Client: My target is a STAS/SEC14 domain-containing protein from Asticcacaulis: MARRFHVRAQIDEDRHRILFVISGDIESRALIDHWIEVYSEIAEPWTYDRLFDYRRAEGLVDFDEITRLAAWWHDRVGCRDYSSRVAVVVNNPLDQARIHVVSRLFPREIRKAFTTVDEALEWLDGTAARRRA

My starting design is a 63-residue minibinder: SKIEEILEVIKQLVDKLESLTGKQLKELANVFKEISKYFKADKYKNAEKIYQIIKDYLDYLNS

Predicted starting complex, target first:
């Protein structure tokens, strides 16, 4: 039986961080639309560190849909300079490797893969503390 | 092991990512999608096939 696709977002303003939790059989168009909807409610979403938790998700986001997101994103950023970190939590080492393809579409971001949420949060916490100091 | 060989050729692909054209990047995304299906089905029985798919694409990039 196919697992029902679900995605949710949690915005942590104190840490300037967005957490996305993805589960079930990925529906690429719906996932990208959800991300755009969340980002559209934030003035400068590119300034937030992000965590994408795929531990309970199956499948991969279609490349054409990631490209659509990238085009939308870069149009919003315009000429602004930014730097943010993106942690991607996946269980599968082959799926970890694919994050490098995504990095080509978002070159101003530091993207890193983890197998646990705790390691991802620790990595993001180091960046957040350094920025505040 | 064959799994370790797979990871090594993936590392070589990752090292070439900055030089890929947009068309090649899309092709690589499809390669990852294909090998992920075989890996999920049975990584040990499909290990040689996964390796060969990656190696063929890497050889294409190096030609």
């Amino acid at each position: 039986m196919a697992r029902r696709f679900h995605v949710r977002a949690q915005i942590d303003e104190d840490r300037h961080r967005i957490l996305f939790v993805i589960s079930g059989d990925i529906e690429s168009r719906a996932l990208i639309d959800h991300w755009i909807e969340v980002y559209s409610e934030i003035a400068e979403p590119w300034t937030y560190d992000r965590l994408f938790d795929y531990r309970r998700a199956e499948g991969l986001v279609d490349f054409d849909e990631i490209t659509r997101l990238a085009a939308w994103w870069h149009d919003r950023v315009g000429c602004r300079d930014y730097s943010s970190r993106v942690a991607v939590v996946v269980n599968n080492p082959l799926d970890q490797a694919r994050i490098h393809v995504v990095s080509r579409l978002f070159p101003r971001e530091i993207r890193k893969a983890f197998t646990t949420v705790d390691e991802a949060l620790e990595w993001l916490d180091g960046t957040a503390a350094r920025r505040r100091a | 092991s064959k799994i370790e060989e797979i990871l090594e050729v993936i590392k070589q692909l990752v090292d070439k990512l900055e030089s890929l054209t947009g068309k090649q990047l899309k092709e690589l995304a499809n390669v990852f999608k294909e090998i992920s299906k075989y890996f999920k089905a049975d990584k040990y029985k499909n290990a040689e096939k996964i390796y060969q798919i990656i190696k063929d694409y890497l050889d294409y990039l190096n030609s």

How does it sit?

Consultant: All structures and outcomes here are predictions, with no experiments behind them. From binder helix 1, Leu7, Ile10, Val14 and Leu17 line up along the target's Pro93, Leu94, His100 and Val101. Helix 2 sets Phe32 against that same target helix and also covers the target's Leu60 and Phe63. Binder Lys26, Lys33 and Lys40 form salt bridges with target Asp64, Asp62 and Glu58, respectively.

Client: What does K26F, in helix 2, do to the interaction?

Consultant: It is predicted to loosen it. Lys26 lies against target Phe63 while pairing with Asp64, and the mutant has no reliable pose. An aromatic ring may be a poor neighbor for that carboxylate.

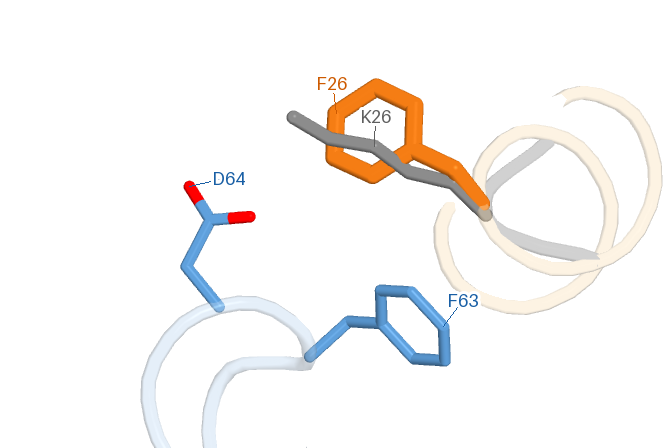
K26F is overlaid on the earlier pose, with the old side chain gray, the new one orange, and target Phe63 and Asp64 blue. Throughout, dashed lines are the polar contacts of just the one model drawn; the description keeps to bonds found in a majority of the models.

Client: How does V14D, in helix 1, rank against the working design?

Consultant: Below it in predicted binding. Val14 rests on target His100, whereas the aspartate design cannot be placed with confidence. Partly burying a charge is probably costly.

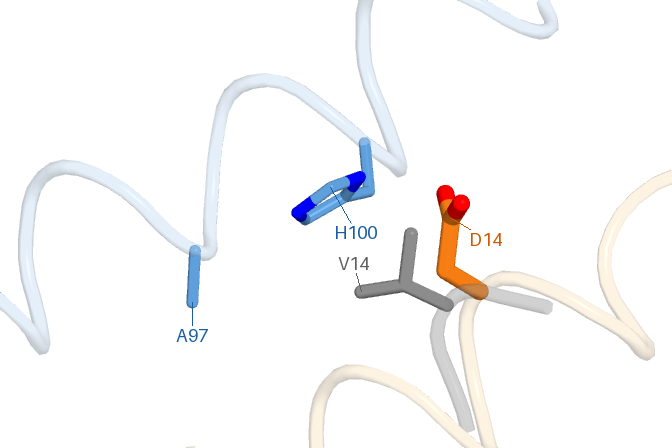
V14D is shown with target Ala97 and His100.

Client: Is binding lost with E18K, in helix 1?

Consultant: No, it is predicted to be preserved. Both side chains only graze target Arg104, which may be why reversing the charge matters little.

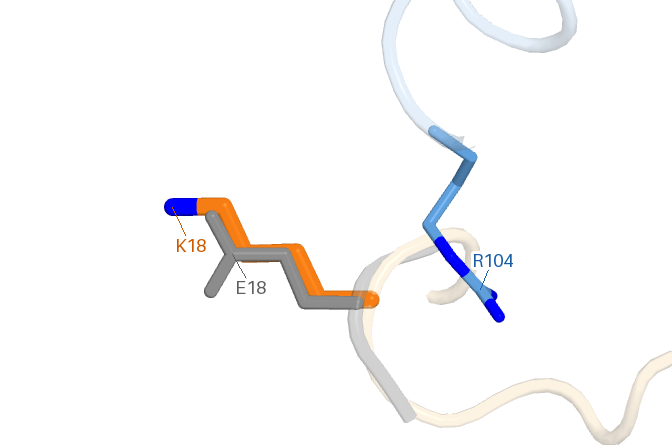
E18K is shown beside target Arg104.

Client: Could E18Y boost affinity?

Consultant: No, predicted binding falls. Tyrosine leans more fully on target Arg104, as does binder Leu17, but the pose shifts. Binder Leu25 loses target Phe63 and Val101, and binder Phe32 loses Ala97. The new contacts seem to cost more central packing than they are worth.

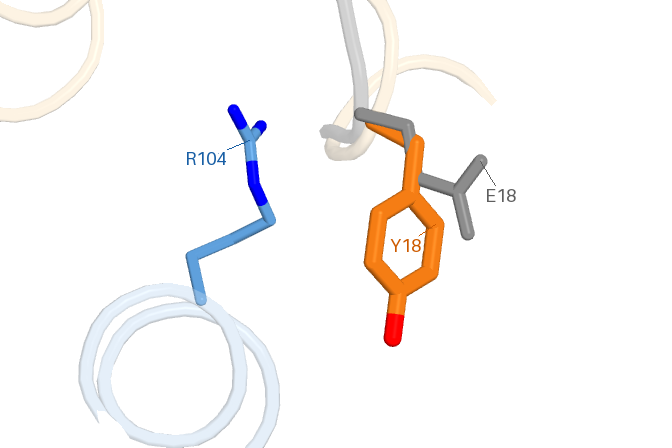
E18Y is shown beside target Arg104.

Client: What does I10T, in helix 1, do to the interaction?

Consultant: It loosens the modelled interaction. Ile10 meets target Leu94, and with threonine no dependable pose emerges. A smaller, polar side chain probably covers that leucine poorly.

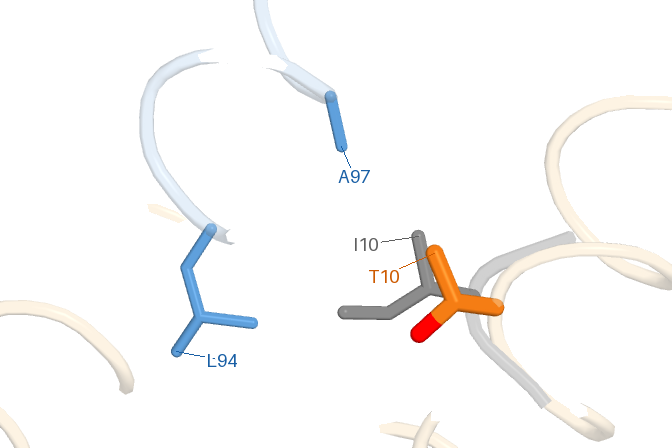
I10T is overlaid on the earlier pose near target Leu94 and Ala97.

Client: Where does A29I, in helix 2, rank?

Consultant: Below the working design, by prediction. Ala29 sits against target Phe63, while isoleucine leaves the binder's placement uncertain. Its branch close to the backbone may fit badly here.

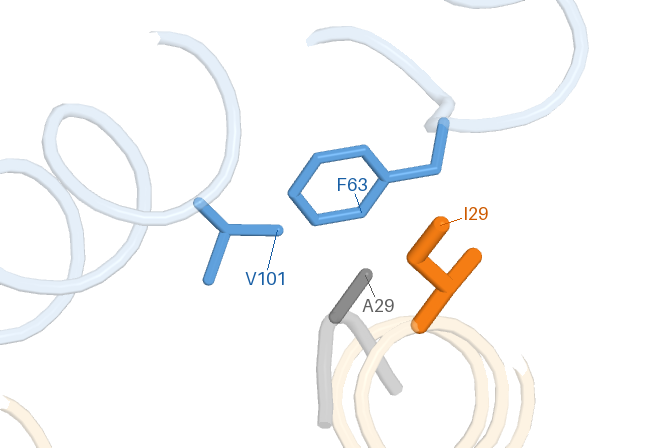
A29I is shown with target Phe63 and Val101.

Client: Is binding lost with I6K and A29F together?

Consultant: Yes, predicted binding declines. Ile6, in helix 1, only skims target Leu94, and Ala29 contacts target Phe63. The double mutant has no trustworthy pose, and this design cannot separate the two effects.

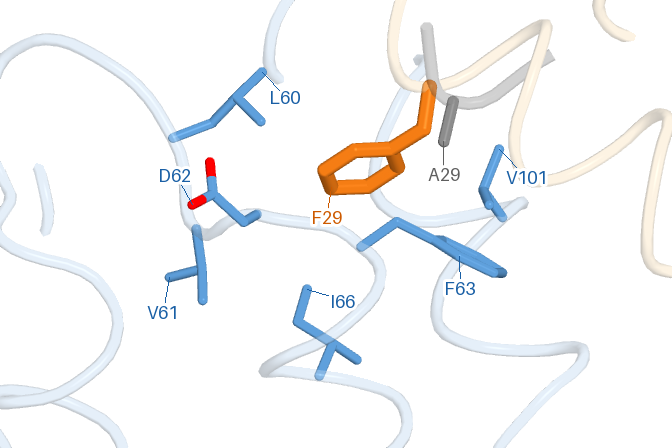
A29F is shown with target residues including Leu60, Phe63, Ile66 and Val101.

Client: Could K33A, in helix 2, boost affinity?

Consultant: Yes, it is predicted to, and this becomes the working design. The salt bridge to target Asp62 disappears, alanine lightly brushes target Leu60 and Arg98, and binder Leu28 loses target Val101. Those contacts do not explain the gain, though removing a positive charge near Arg98 might help.

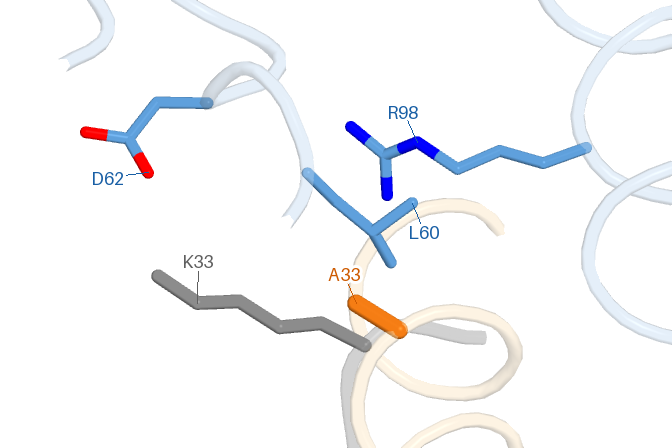
K33A is shown with target Leu60, Asp62 and Arg98.

Client: What do L17V and F39W together do to the interaction?

Consultant: They tighten it greatly in the prediction, and both join K33A in the working design. In helix 1, Val17 trades packing against target Val101 for Arg104, keeping the His100 contact and the backbone hydrogen bond to Arg104. In helix 2, Trp39 covers target Pro93 and Leu94, as Phe39 does just before the change. Binder Leu28 regains target Val101. A shorter side chain at one end and a broader ring at the other may seat the binder better, but neither can be credited alone.

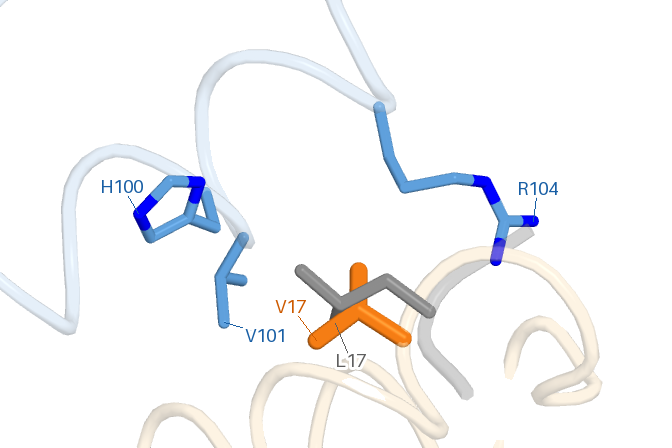
L17V is shown with target His100, Val101 and Arg104.

Client: How does S36K with K43P rank?

Consultant: Level with the working design in predicted binding, so neither is kept. Ser36, in helix 2, has only glancing contacts. Lys36 reaches target Leu60, hydrogen-bonds to the Gly59 backbone and pairs with Asp95, perhaps only repaying the cost of shedding water. Binder loop position 43 makes no lasting contact either way.

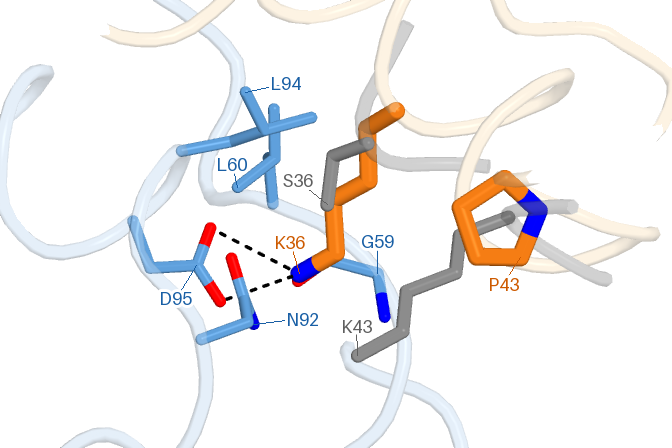
S36K and K43P are shown with target residues including Gly59, Leu60 and Asp95.

Client: Is binding lost with K26Q?

Consultant: No, it is expected to hold, and the working design keeps lysine. Glutamine gives up the salt bridge to target Asp64 but still lies against Phe63, suggesting that the charge is dispensable in this design.

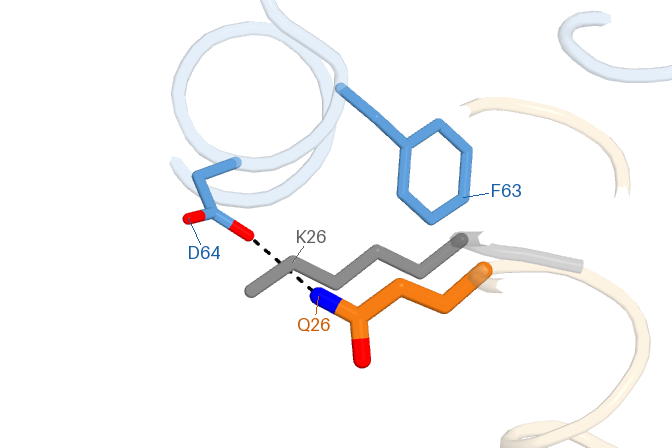
K26Q is shown with target Phe63 and Asp64.

Client: Could L7Y with V14T, both in helix 1, boost affinity?

Consultant: No, computed binding drops. Tyr7 keeps leucine's contact with target Pro93, while Thr14 holds target His100 but loses Ala97, which Val14 touches in the working design. Polarity at 14 may again be unwelcome, although tyrosine could share the blame.

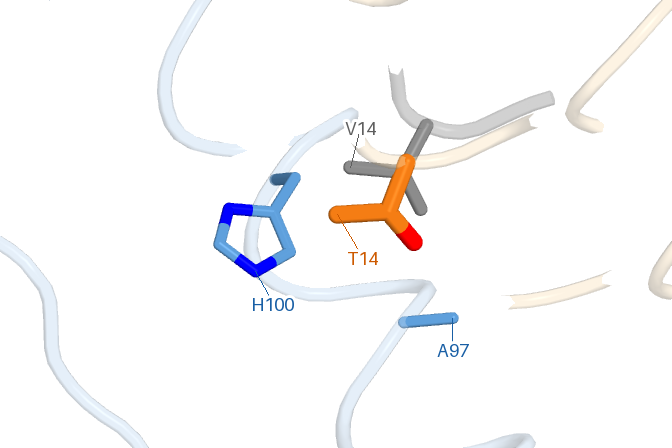
V14T is shown with target Ala97 and His100.

Client: What do E18Q and K40R do to the interaction?

Consultant: Nothing notable in the prediction, so neither is carried forward. Gln18, like glutamate, scarcely reaches target Arg104. In helix 2, Arg40 turns what is by now a faint lysine contact with target Glu58 into packing and a salt bridge. Such a pair may add little where water competes for both charges.

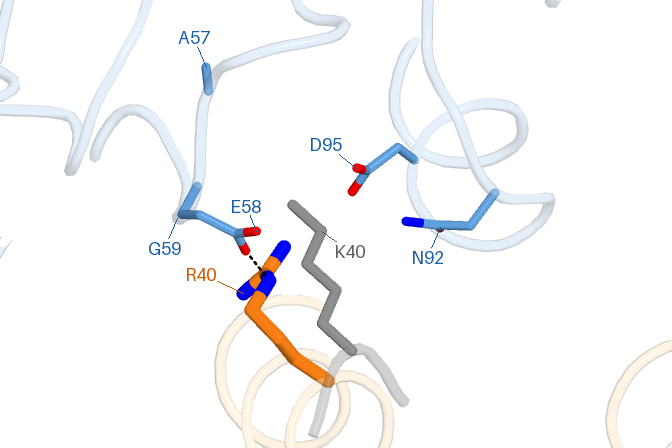
K40R is shown with target residues including Glu58, Asn92 and Asp95.

Client: Where does I35A, in helix 2, rank?

Consultant: Above the working design in predicted binding, so it is kept. Alanine still touches target Leu94, as isoleucine does. Elsewhere, binder Ile10 gains target Pro93, binder Ala29 gains target Arg98, and binder Glu18 adds a backbone hydrogen bond to Arg104. Less bulk may let both helices settle closer.

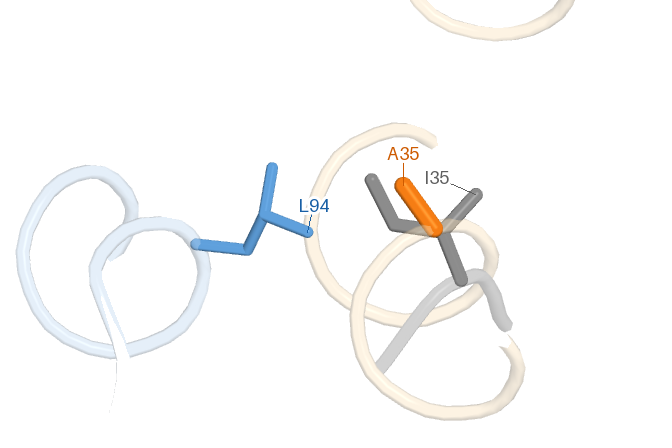
I35A is shown beside target Leu94.

Client: Is binding lost with A35T?

Consultant: No, modelled binding is preserved, and alanine stays. Threonine also meets target Leu94. Binder Ser36 gains a hydrogen bond to target Asn92, while binder Ala33 loses target Arg98. The site seems to accept either small residue.

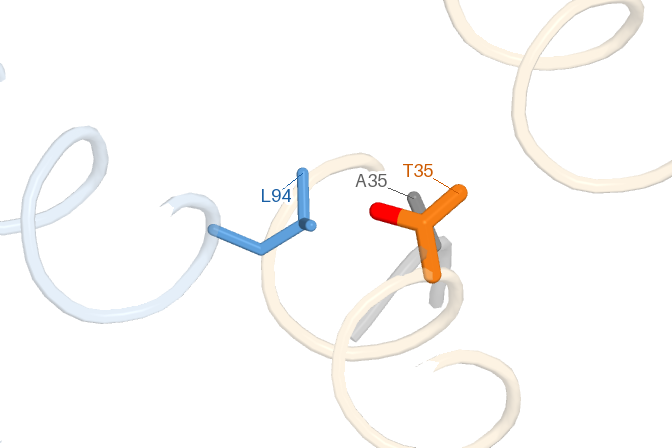
A35T is shown beside target Leu94.

Client: Could A29F alone boost affinity?

Consultant: No, predicted binding stays level, so it is not adopted. Ala29 contacts target Phe63 and Arg98. Phenylalanine adds Ile66, Val101 and Val102 but loses the backbone hydrogen bond to Arg98, possibly an even trade. The ring is tolerated here, so the earlier decline may reflect I6K or the different surrounding sequence.

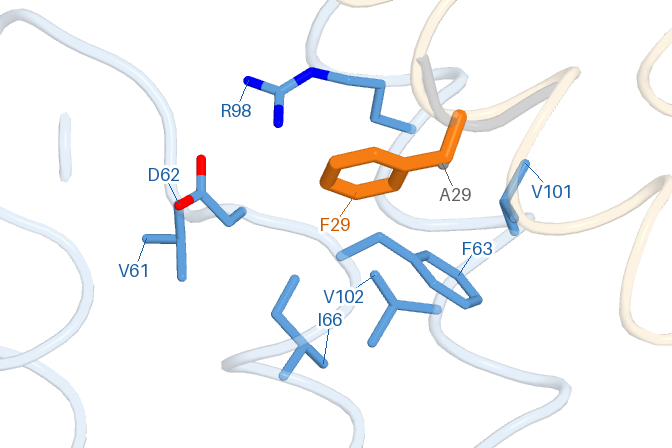
A29F is shown with target residues including Phe63, Ile66, Arg98, Val101 and Val102.

Client: What does Y60K, in helix 3, do to the interaction?

Consultant: The interaction is predicted to hold, and the working design is unchanged. Neither residue at binder position 60 keeps in contact with the target, which probably explains it.

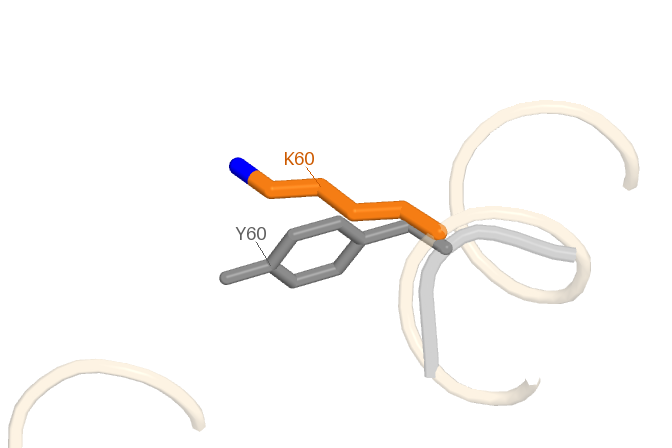
Y60K is shown with no target residue near enough to draw.

Client: Which design is best overall?

Consultant: The one carrying L17V, K33A, I35A and F39W, which has a confidently modelled interface and ranks far above the start in predicted binding: SKIEEILEVIKQLVDKVESLTGKQLKELANVFAEASKYWKADKYKNAEKIYQIIKDYLDYLNS

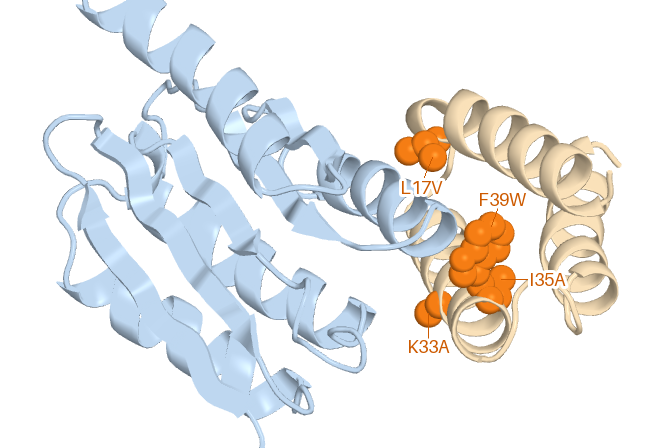
The final complex shows the target in pale blue, the binder in pale orange, and the side chains that differ from the start as orange spheres.

Client: What does this target want from a binder?

Consultant: The predictions favor a nonpolar face along the target helix from Pro93 to Arg104. Binder Leu7, Ile10 and Trp39 gather around target Pro93 and Leu94. Binder Val14 covers Ala97 and His100, while binder Phe32 spans Leu94, Ala97, Arg98 and Val101. Binder Val17, Leu25 and Leu28 also meet Val101, and binder positions 17, 18 and 20 hold Arg104 through backbone hydrogen bonds. The case for Leu25, Leu28 and Phe32 rests on contacts alone, since no design varies them.

On the binder, the predictions favor hydrophobic side chains at 10 and 14, valine at 17 together with tryptophan at 39, alanine at 33, a small residue at 35, and lysine or glutamine at 26. Extra salt bridges from 36 or 40 bring no evident gain in the pairs tried. The choices to avoid, by prediction, are polar residues at 10 or 14, tyrosine at 18, phenylalanine at 26 and isoleucine at 29.